Researcher: The target is bacterial small ribosomal subunit protein bS16: MAVKIRLTRMGAKKAPFYRIVATDSRKARDGMYIEQIGYYDPTKEPALVNIDAEIAKKWLNNGAQPTETVRNLFKANGIIEK

The starting binder is a nanobody, numbered sequentially along its chain: QVQLVESGGGLVQTGDSLRLSCAASGRGVRIYDMGWFRQAPGKERELVAAISGYPGYPYYADFAKGRFTISRDNAKNMLYLRMSSLKPEDTAVYYCAASTRPIRLGSDSGYDYWGQGTQVTVSS

Computed backbone of the complex, before any changes:
């Protein structure tokens, strides 16, 4: 199982609004998304971050690997410890 | 299984407004994103607008910007399209569509469920 947790752009090219998603990197198509965990708007001050902790912990407990950026968001928002 | 049922279509005059509704029903499948598409006679089906379910972030095709408003009530599983300043070229069958996984909102693909459509006719 090669599930990653990563950011994907939900908004248009000039609107950097992201989903935090679980994806299966071993599927035939790149970017196959399994489930949305939250969303992230870096343009707000402070940045808008919303994470469903139950879904996030479910995927982490199943061995999903967050990207560096997602790991930092999870740490900053109490999903994982430092 | 998800069922999508559109309503609110009809015959209107140029300049009128019209609100389309789409009721989503079904169990065991989570709906992520929803959209409105349209198809005029002899033309390909095209995306009009889309909206995410979480947090309800909208996308509009260029021809719809400023005239159409997409909105969504997740508690009632309803999708809406308010169309204003209607023109004869807006005449088409309008379809509600839904995805069971997150998609990029400007995409024409990734929608798993479709309604039967509702006719909108705009007379000059």
């Amino acid at each position: 199982m090669a599930v990653k947790i990563r950011l994907t752009r939900m908004g248009a090219k000039k609107a950097p609004f992201y989903r935090i998603v679980a994806t299966d990197s071993r599927k035939a198509r790149d970017g196959m998304y399994i489930e949305q965990i939250g969303y992230y708007d870096p343009t707000k001050e402070p940045a808008l971050v919303n994470i469903d902790a139950e879904i996030a912990k479910k995927w982490l407990n199943n061995g999903a690997q967050p990207t560096e950026t997602v790991r930092n968001l999870f740490k900053a928002n109490g999903i994982i410890e430092k | 299984q998800v069922q999508l049922v559109e309503s609110g279509g009809g015959l209107v005059q140029t300049g009128d407004s019209l609100r389309l509704s789409c009721a989503a029903s079904g169990r065991g499948v989570r709906i992520y994103d929803m959209g409105w598409f349209r198809q005029a006679p002899g033309k390909e089906r095209e995306l009009v607008a889309a909206i995410s379910g979480y947090p309800g972030y909208p996308y509009y095709a260029d021809f719809a910007k400023g005239r159409f408003t997409i909105s969504r009530d997740n508690a009632k599983n309803m999708l809406y399209l308010r169309m204003s300043s209607l023109k004869p070229e807006d005449t088409a069958v309008y379809y509600c569509a839904a995805s069971t996984r997150p998609i990029r909102l400007g995409s024409d693909s990734g929608y798993d469920y479709w309604g039967q459509g509702t006719q909108v006719t705009v007379s000059s």

How does it sit?

Modeller: All structures and binding changes here are a model's predictions, not observations. In CDR1, Asp33 forms a salt bridge with target Arg19. In CDR2, Tyr54 lies along the target strand around Gln36, while Pro55 and Tyr57 meet target loop residue Phe17. In CDR3, Pro102 rests against target Arg19, Tyr33 and Gln36, and Leu105 against target Met10.

Researcher: Does binding get worse or better with Tyr57→Arg + Pro102→Asp + Leu105→Asp?

Modeller: Neither, by prediction, so the parent stays. The pose changes: Asp102 pairs with target Arg19, while positions 57 and 105 let go of target Met10. The new salt bridge may offset lost hydrophobic contact.

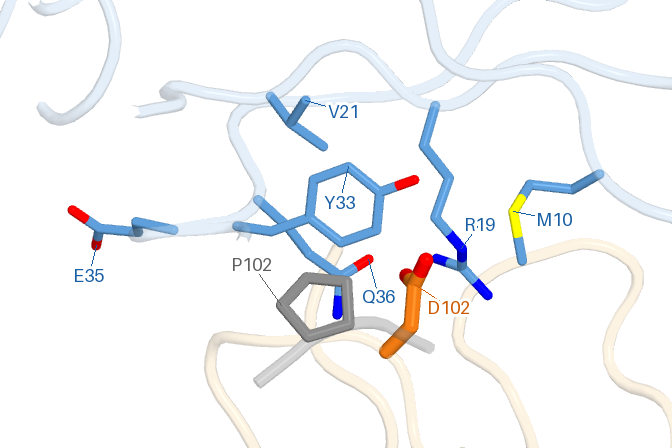
Pro102→Asp with target Arg19 and Tyr33, showing the old side chain in gray, the new in orange and target residues in blue. These views use one predicted model apiece and draw its polar contacts as dashes; the text goes by what most predictions agree on, which may be fewer bonds.

Researcher: Tell me whether Asp33→Glu + Arg101→Ala + Pro102→Asn affects binding.

Modeller: It seems to: predicted binding weakens. No reliable pose emerges. Glutamate keeps the charge but may be too long for the bridge to target Arg19, though the other mutations could equally be responsible.

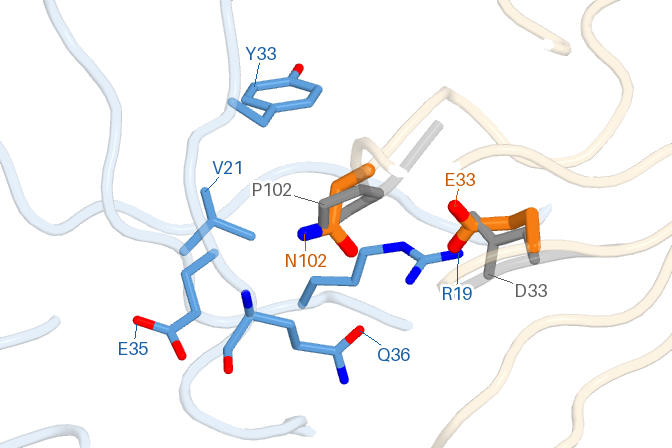
Pro102→Asn and Asp33→Glu, overlaid on the parent's pose by target Arg19 and Tyr33.

Researcher: Does Tyr32→Leu + Asp33→Asn + Pro55→Leu improve binding?

Modeller: No, it is predicted to be worse, and its placement is uncertain. Asparagine lacks the charge that paired with target Arg19, and the rings that met target Gln36 and Phe17 go too.

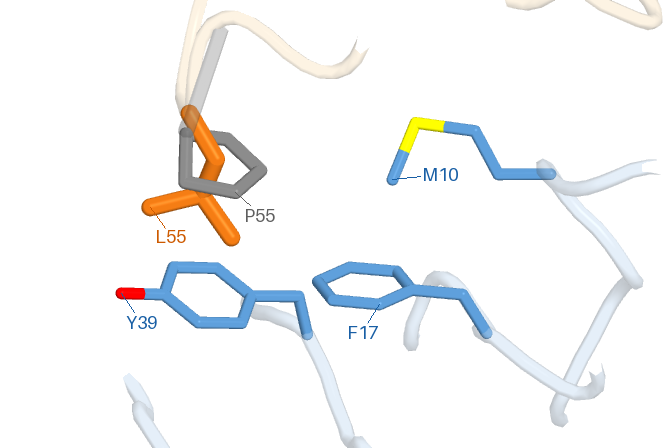
Pro55→Leu, overlaid on the parent's pose by target Phe17 and Tyr39.

Researcher: Is binding worse or better with Tyr32→Gly + Tyr57→Gln?

Modeller: Worse, the model suggests, with no dependable pose. These tyrosines covered target Gln36 and the Met10–Phe17 patch respectively, so losing both rings plausibly removes too much surface.

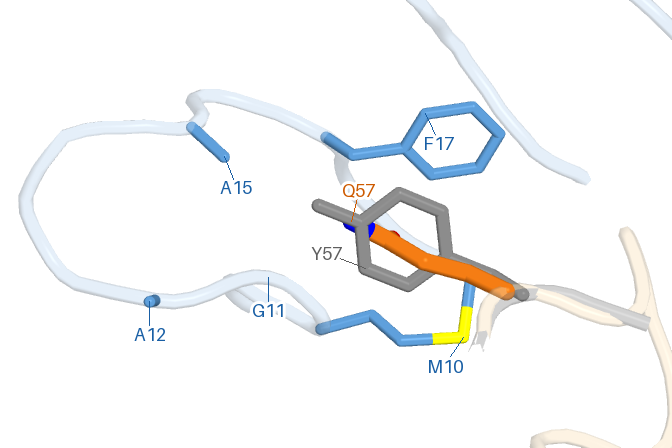
Tyr57→Gln, overlaid on the parent's pose by target Met10 and Phe17.

Researcher: Does Tyr54→Trp + Tyr57→His affect binding?

Modeller: It seems to: predicted binding improves, and this becomes the parent. Trp54 loses tyrosine's hydrogen bond to target Asn50 but keeps the backbone bond to Gln36 and extends to target Ile37 and Asp52. His57 still meets target Met10 and Phe17. The broader indole probably suits this strand surface, though neither mutation appears alone.

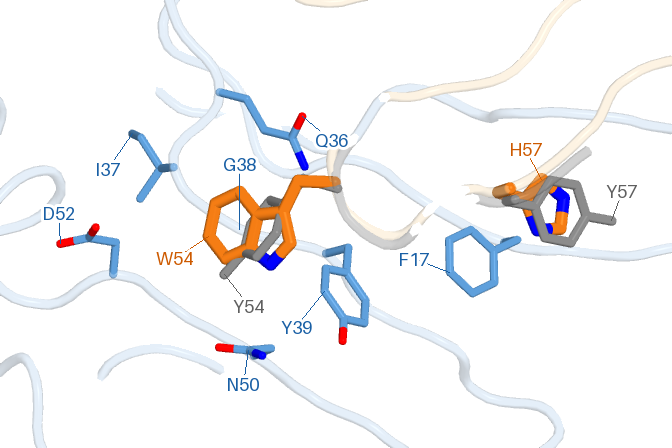
Tyr54→Trp and Tyr57→His with target Phe17, Gln36, Ile37 and Tyr39.

Researcher: Does Tyr59→Trp + Arg101→Phe + Pro102→Ser improve binding?

Modeller: No, the prediction is far worse, without a trustworthy pose. In the parent, Arg101 and Pro102 both lean on target Tyr33, and Pro102 bonds to it backbone to backbone. Serine may leave that stretch too flexible.

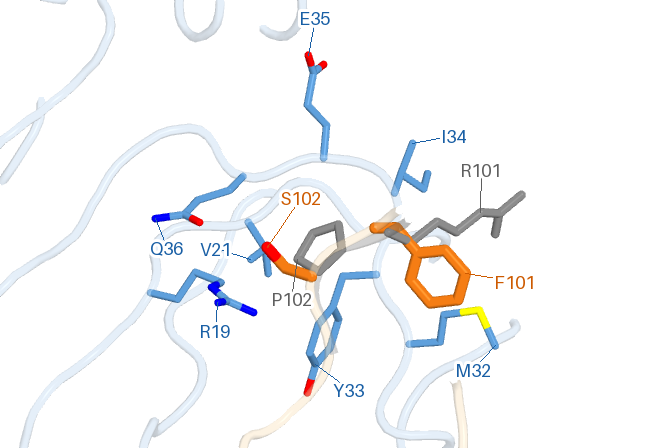
Pro102→Ser and Arg101→Phe, overlaid on the parent's pose by target Tyr33 and Ile34.

Researcher: Worse or better with Asp33→Pro + Ser52→Gly + Arg104→Gln?

Modeller: Much worse, as modelled, and the complex is unresolved. Proline cannot form a salt bridge with target Arg19, a likely cost. Arg104, which hydrogen-bonded to target Gly31 and Tyr33, also goes.

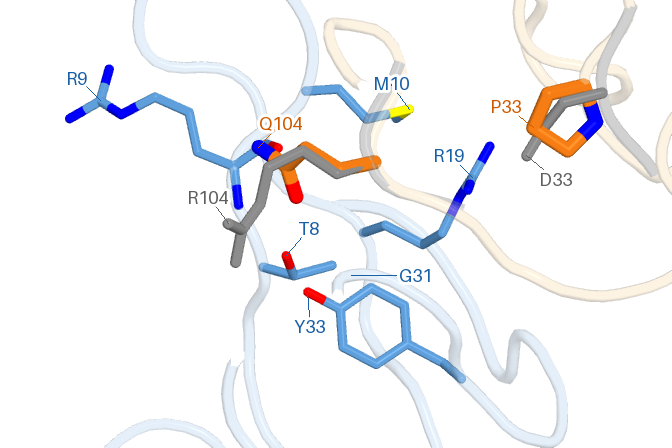
Arg104→Gln and Asp33→Pro, overlaid on the parent's pose by target Arg19 and Tyr33.

Researcher: Tell me whether Asp33→Asn + Pro102→Ile + Gly110→Asp affects binding.

Modeller: It seems to: predicted binding weakens sharply, and no clear pose remains. Gly110 only grazed target Met32, so I suspect the loss of the charge and the proline, both beside target Arg19.

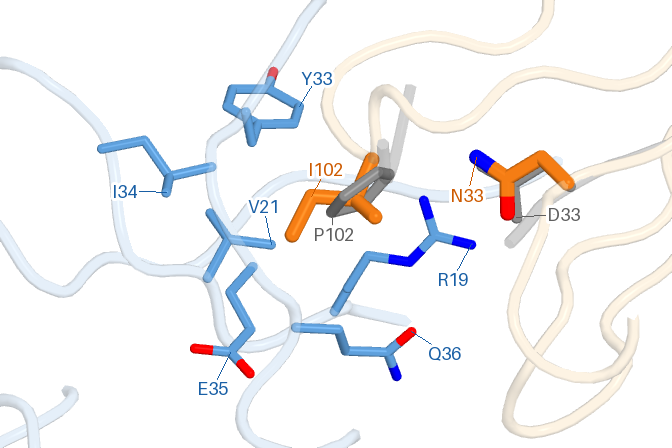
Pro102→Ile and Asp33→Asn, overlaid on the parent's pose by target Arg19 and Tyr33.

Researcher: Does Arg101→Tyr + Arg104→Leu + Leu105→Pro improve binding?

Modeller: No, it is computed to be far worse, with no secure placement. The arginines engaged target Tyr33, and Leu105 touched target Met10. Proline at 105 might distort CDR3, but the causes cannot be separated.

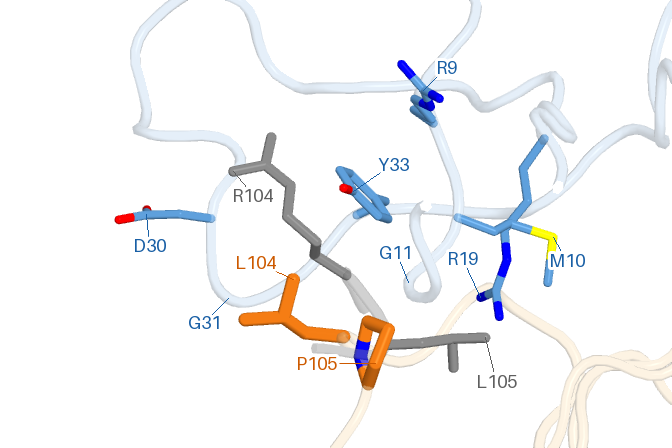
Arg104→Leu and Leu105→Pro with target Met10, Gly31 and Tyr33.

Researcher: Does binding get worse or better with Ser52→Thr + Leu105→Phe + Ser109→Tyr?

Modeller: Better, the model predicts, and all three carry forward. Thr52 sits against target Arg19, which serine only brushed. Phe105 keeps target Met10, a good partner for an aromatic ring. Tyr109 covers target Asp30 and Met32, where serine hardly reached. Larger side chains seem to fill spare room.

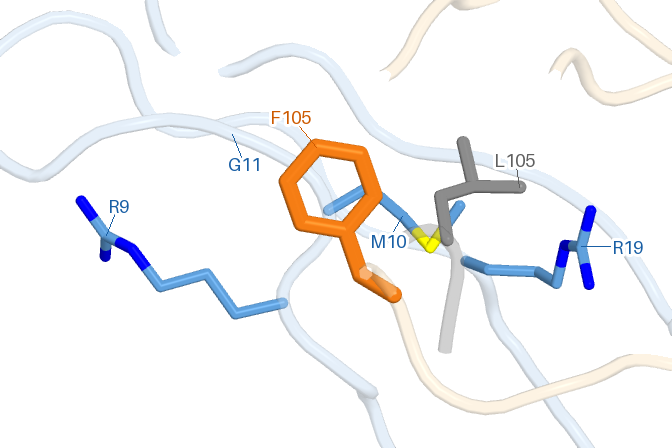
Leu105→Phe with target Arg9, Met10 and Arg19.

Researcher: Does Pro58→Ala + Ile103→Tyr + Arg104→Pro affect binding?

Modeller: It seems to: predicted binding falls steeply. Position 58 stays off the target. Tyr103 reaches target Met32, where isoleucine made only glancing contacts nearby, but Pro104 loses arginine's backbone bond to target Gly31. Binder Tyr32 also leaves target Glu35 and Gln36, suggesting a wider shift.

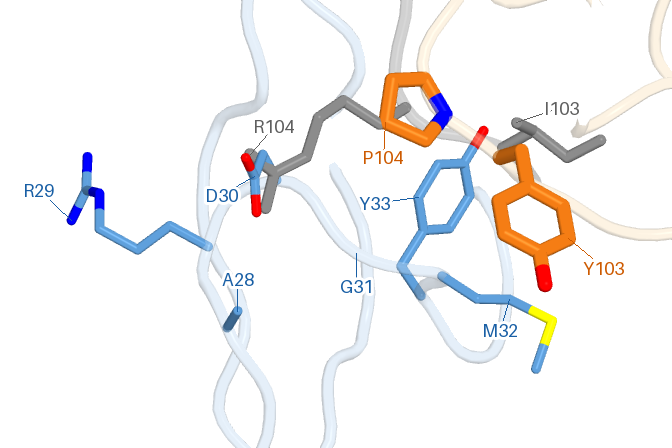
Arg104→Pro and Ile103→Tyr with target Asp30, Gly31 and Met32.

Researcher: Does Tyr32→Ile + Arg101→His + Arg104→Leu improve binding?

Modeller: No, it is roughly neutral in the model, so the parent stays. Ile32 gives up target Glu35 and Gln36, and His101 keeps target Met32 but not Tyr33. Leu104 preserves the backbone bond to target Gly31, so arginine's charge looks dispensable there. Binder Ile103 gains a backbone bond to target Arg19, perhaps compensating.

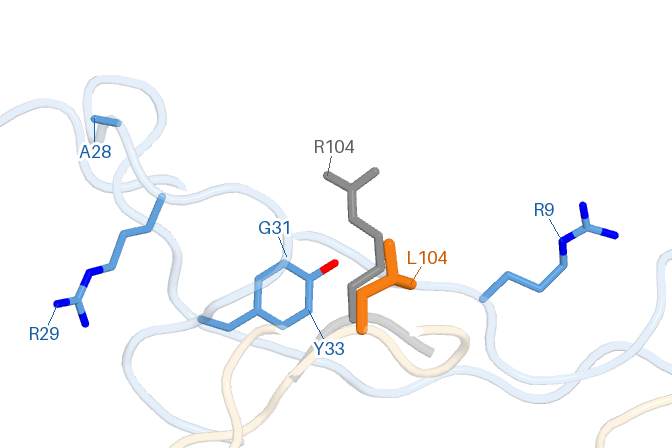
Arg104→Leu with target Gly31 and Tyr33.

Researcher: Worse or better with Arg101→Phe + Pro102→Leu?

Modeller: Far worse, by prediction, with no credible pose. Pro102 nestled among target Arg19, Tyr33, Glu35 and Gln36, where leucine may be too bulky. Phenylalanine at 101, replacing arginine against target Met32 and Tyr33, is also suspect.

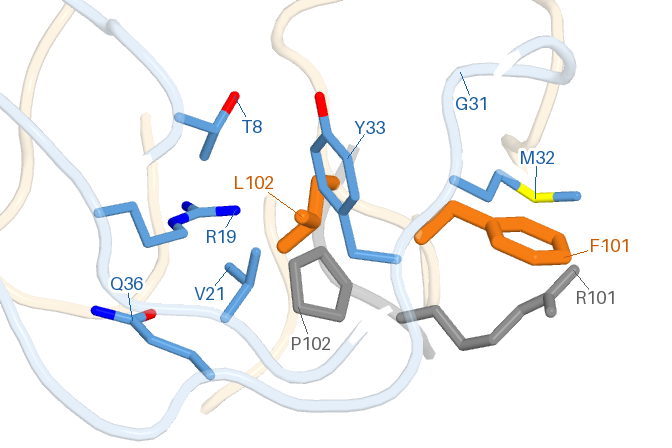
Pro102→Leu and Arg101→Phe, overlaid on the parent's pose by target Arg19 and Tyr33.

Researcher: Tell me whether Ile103→Tyr + Arg104→Pro alone affects binding.

Modeller: It seems to: modelled binding weakens greatly, even with Pro58 kept. Tyr103 gains a backbone bond to target Arg19, but Pro104 loses the one to target Gly31. Binder Tyr32, Thr52 and Pro102 also shed contacts, so the pair apparently fits this parent poorly.

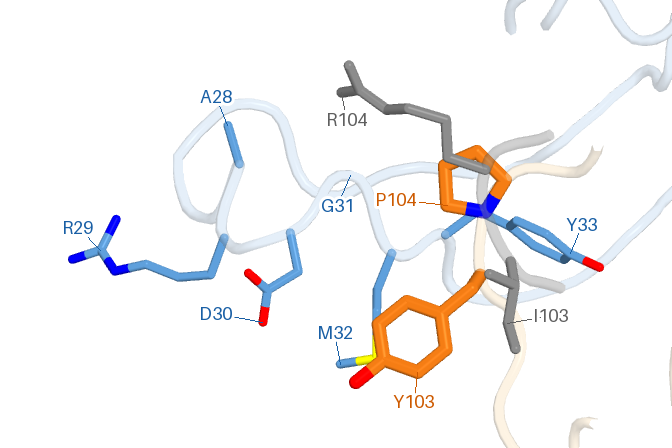
Ile103→Tyr and Arg104→Pro with target Asp30, Gly31 and Met32.

Researcher: Does Gly56→Ile + Ile103→Tyr + Arg104→Pro improve binding?

Modeller: Yes, in the prediction, and it becomes the parent. Tyr103 hydrogen-bonds to target Arg19 and the backbone of target Asp30, while Pro104 rests on target Tyr33. Binder Arg30 and Tyr32 gain bonds to target Gln36's backbone. Only Ile56 distinguishes this from the previous step, yet it has no lasting target contact. Replacing flexible glycine may reshape CDR2 and reseat the binder, but the contacts don't establish that.

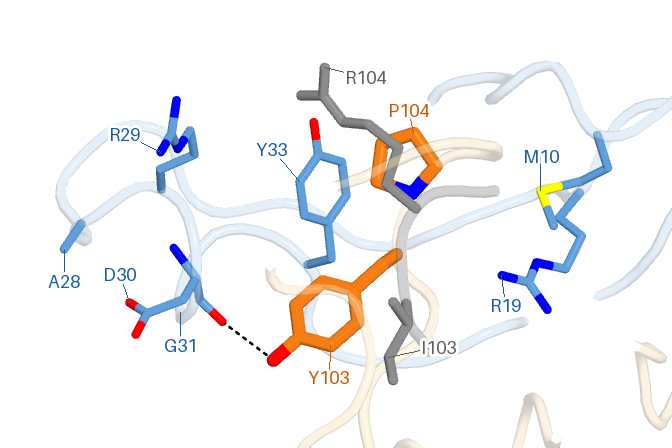
Ile103→Tyr and Arg104→Pro with target Arg19, Asp30 and Tyr33.

Researcher: Is binding worse or better with His57→Asn + Tyr103→Phe + Tyr109→Phe?

Modeller: Worse, the model expects. Asn57 still meets target Phe17, but both phenylalanines move from target Asp30 to Met32, and position 103 loses its hydrogen bonds. The hydroxyls probably suit the polar surface at target Arg29 and Asp30.

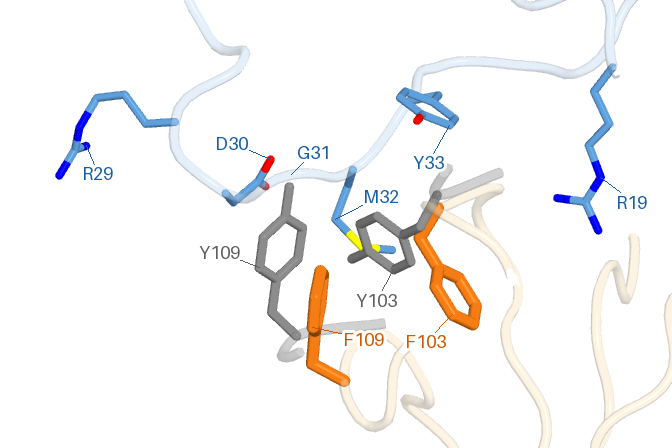
Tyr103→Phe and Tyr109→Phe with target Arg29, Asp30 and Met32.

Researcher: Does Asp33→Asn + Trp54→Thr + Tyr59→Gln affect binding?

Modeller: It seems to: predicted binding drops heavily, leaving no convincing pose. The step removes the charge facing target Arg19, the indole across the target strand, and the tyrosine bonded to target Met10's backbone. Any could matter.

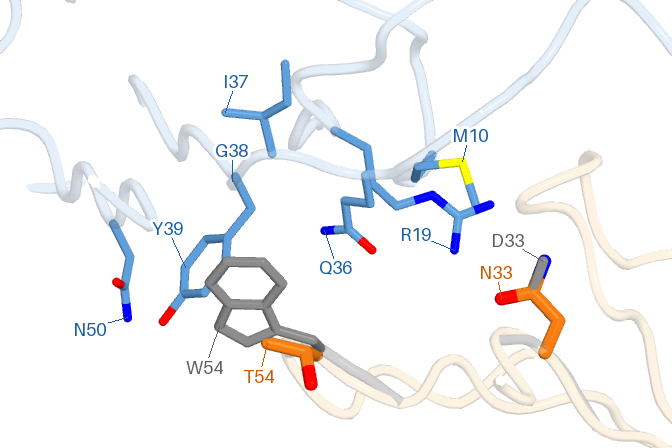
Trp54→Thr and Asp33→Asn, overlaid on the parent's pose by target Arg19, Gln36 and Tyr39.

Researcher: Which design is best overall?

Modeller: The one carrying Ser52→Thr + Tyr54→Trp + Gly56→Ile + Tyr57→His + Ile103→Tyr + Arg104→Pro + Leu105→Phe + Ser109→Tyr. It is predicted to bind far better than the start, with a confidently modelled interface: QVQLVESGGGLVQTGDSLRLSCAASGRGVRIYDMGWFRQAPGKERELVAAITGWPIHPYYADFAKGRFTISRDNAKNMLYLRMSSLKPEDTAVYYCAASTRPYPFGSDYGYDYWGQGTQVTVSS

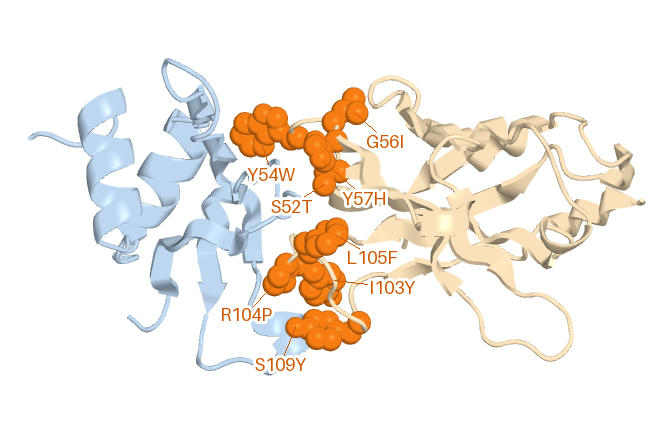
The whole final complex, with the target pale blue, the binder pale orange and side chains that differ from the start as orange spheres.

Researcher: What does this target want from a binder?

Modeller: The predictions favor aspartate at binder position 33 against target Arg19, a broad aromatic at 54 along the Gln36–Tyr39 strand, and compact proline at 102 beside target Tyr33. Around that core, they favor rings at 55 and 57 by target Phe17, aromatics at 59 and 105 on target Met10, and tyrosines at 103 and 109 toward target Asp30. Binder Arg30 and Tyr32 add hydrogen bonds to target Gln36's backbone.

They disfavor replacing Asp33, aromatic bulk like phenylalanine or tyrosine at 101, and stripping the hydroxyls from 103 and 109. Replacing Pro102 always came with a changed or unreliable pose, and Tyr103 with Pro104 helps only alongside Ile56. Since every step combines mutations, most single-position preferences remain inferences.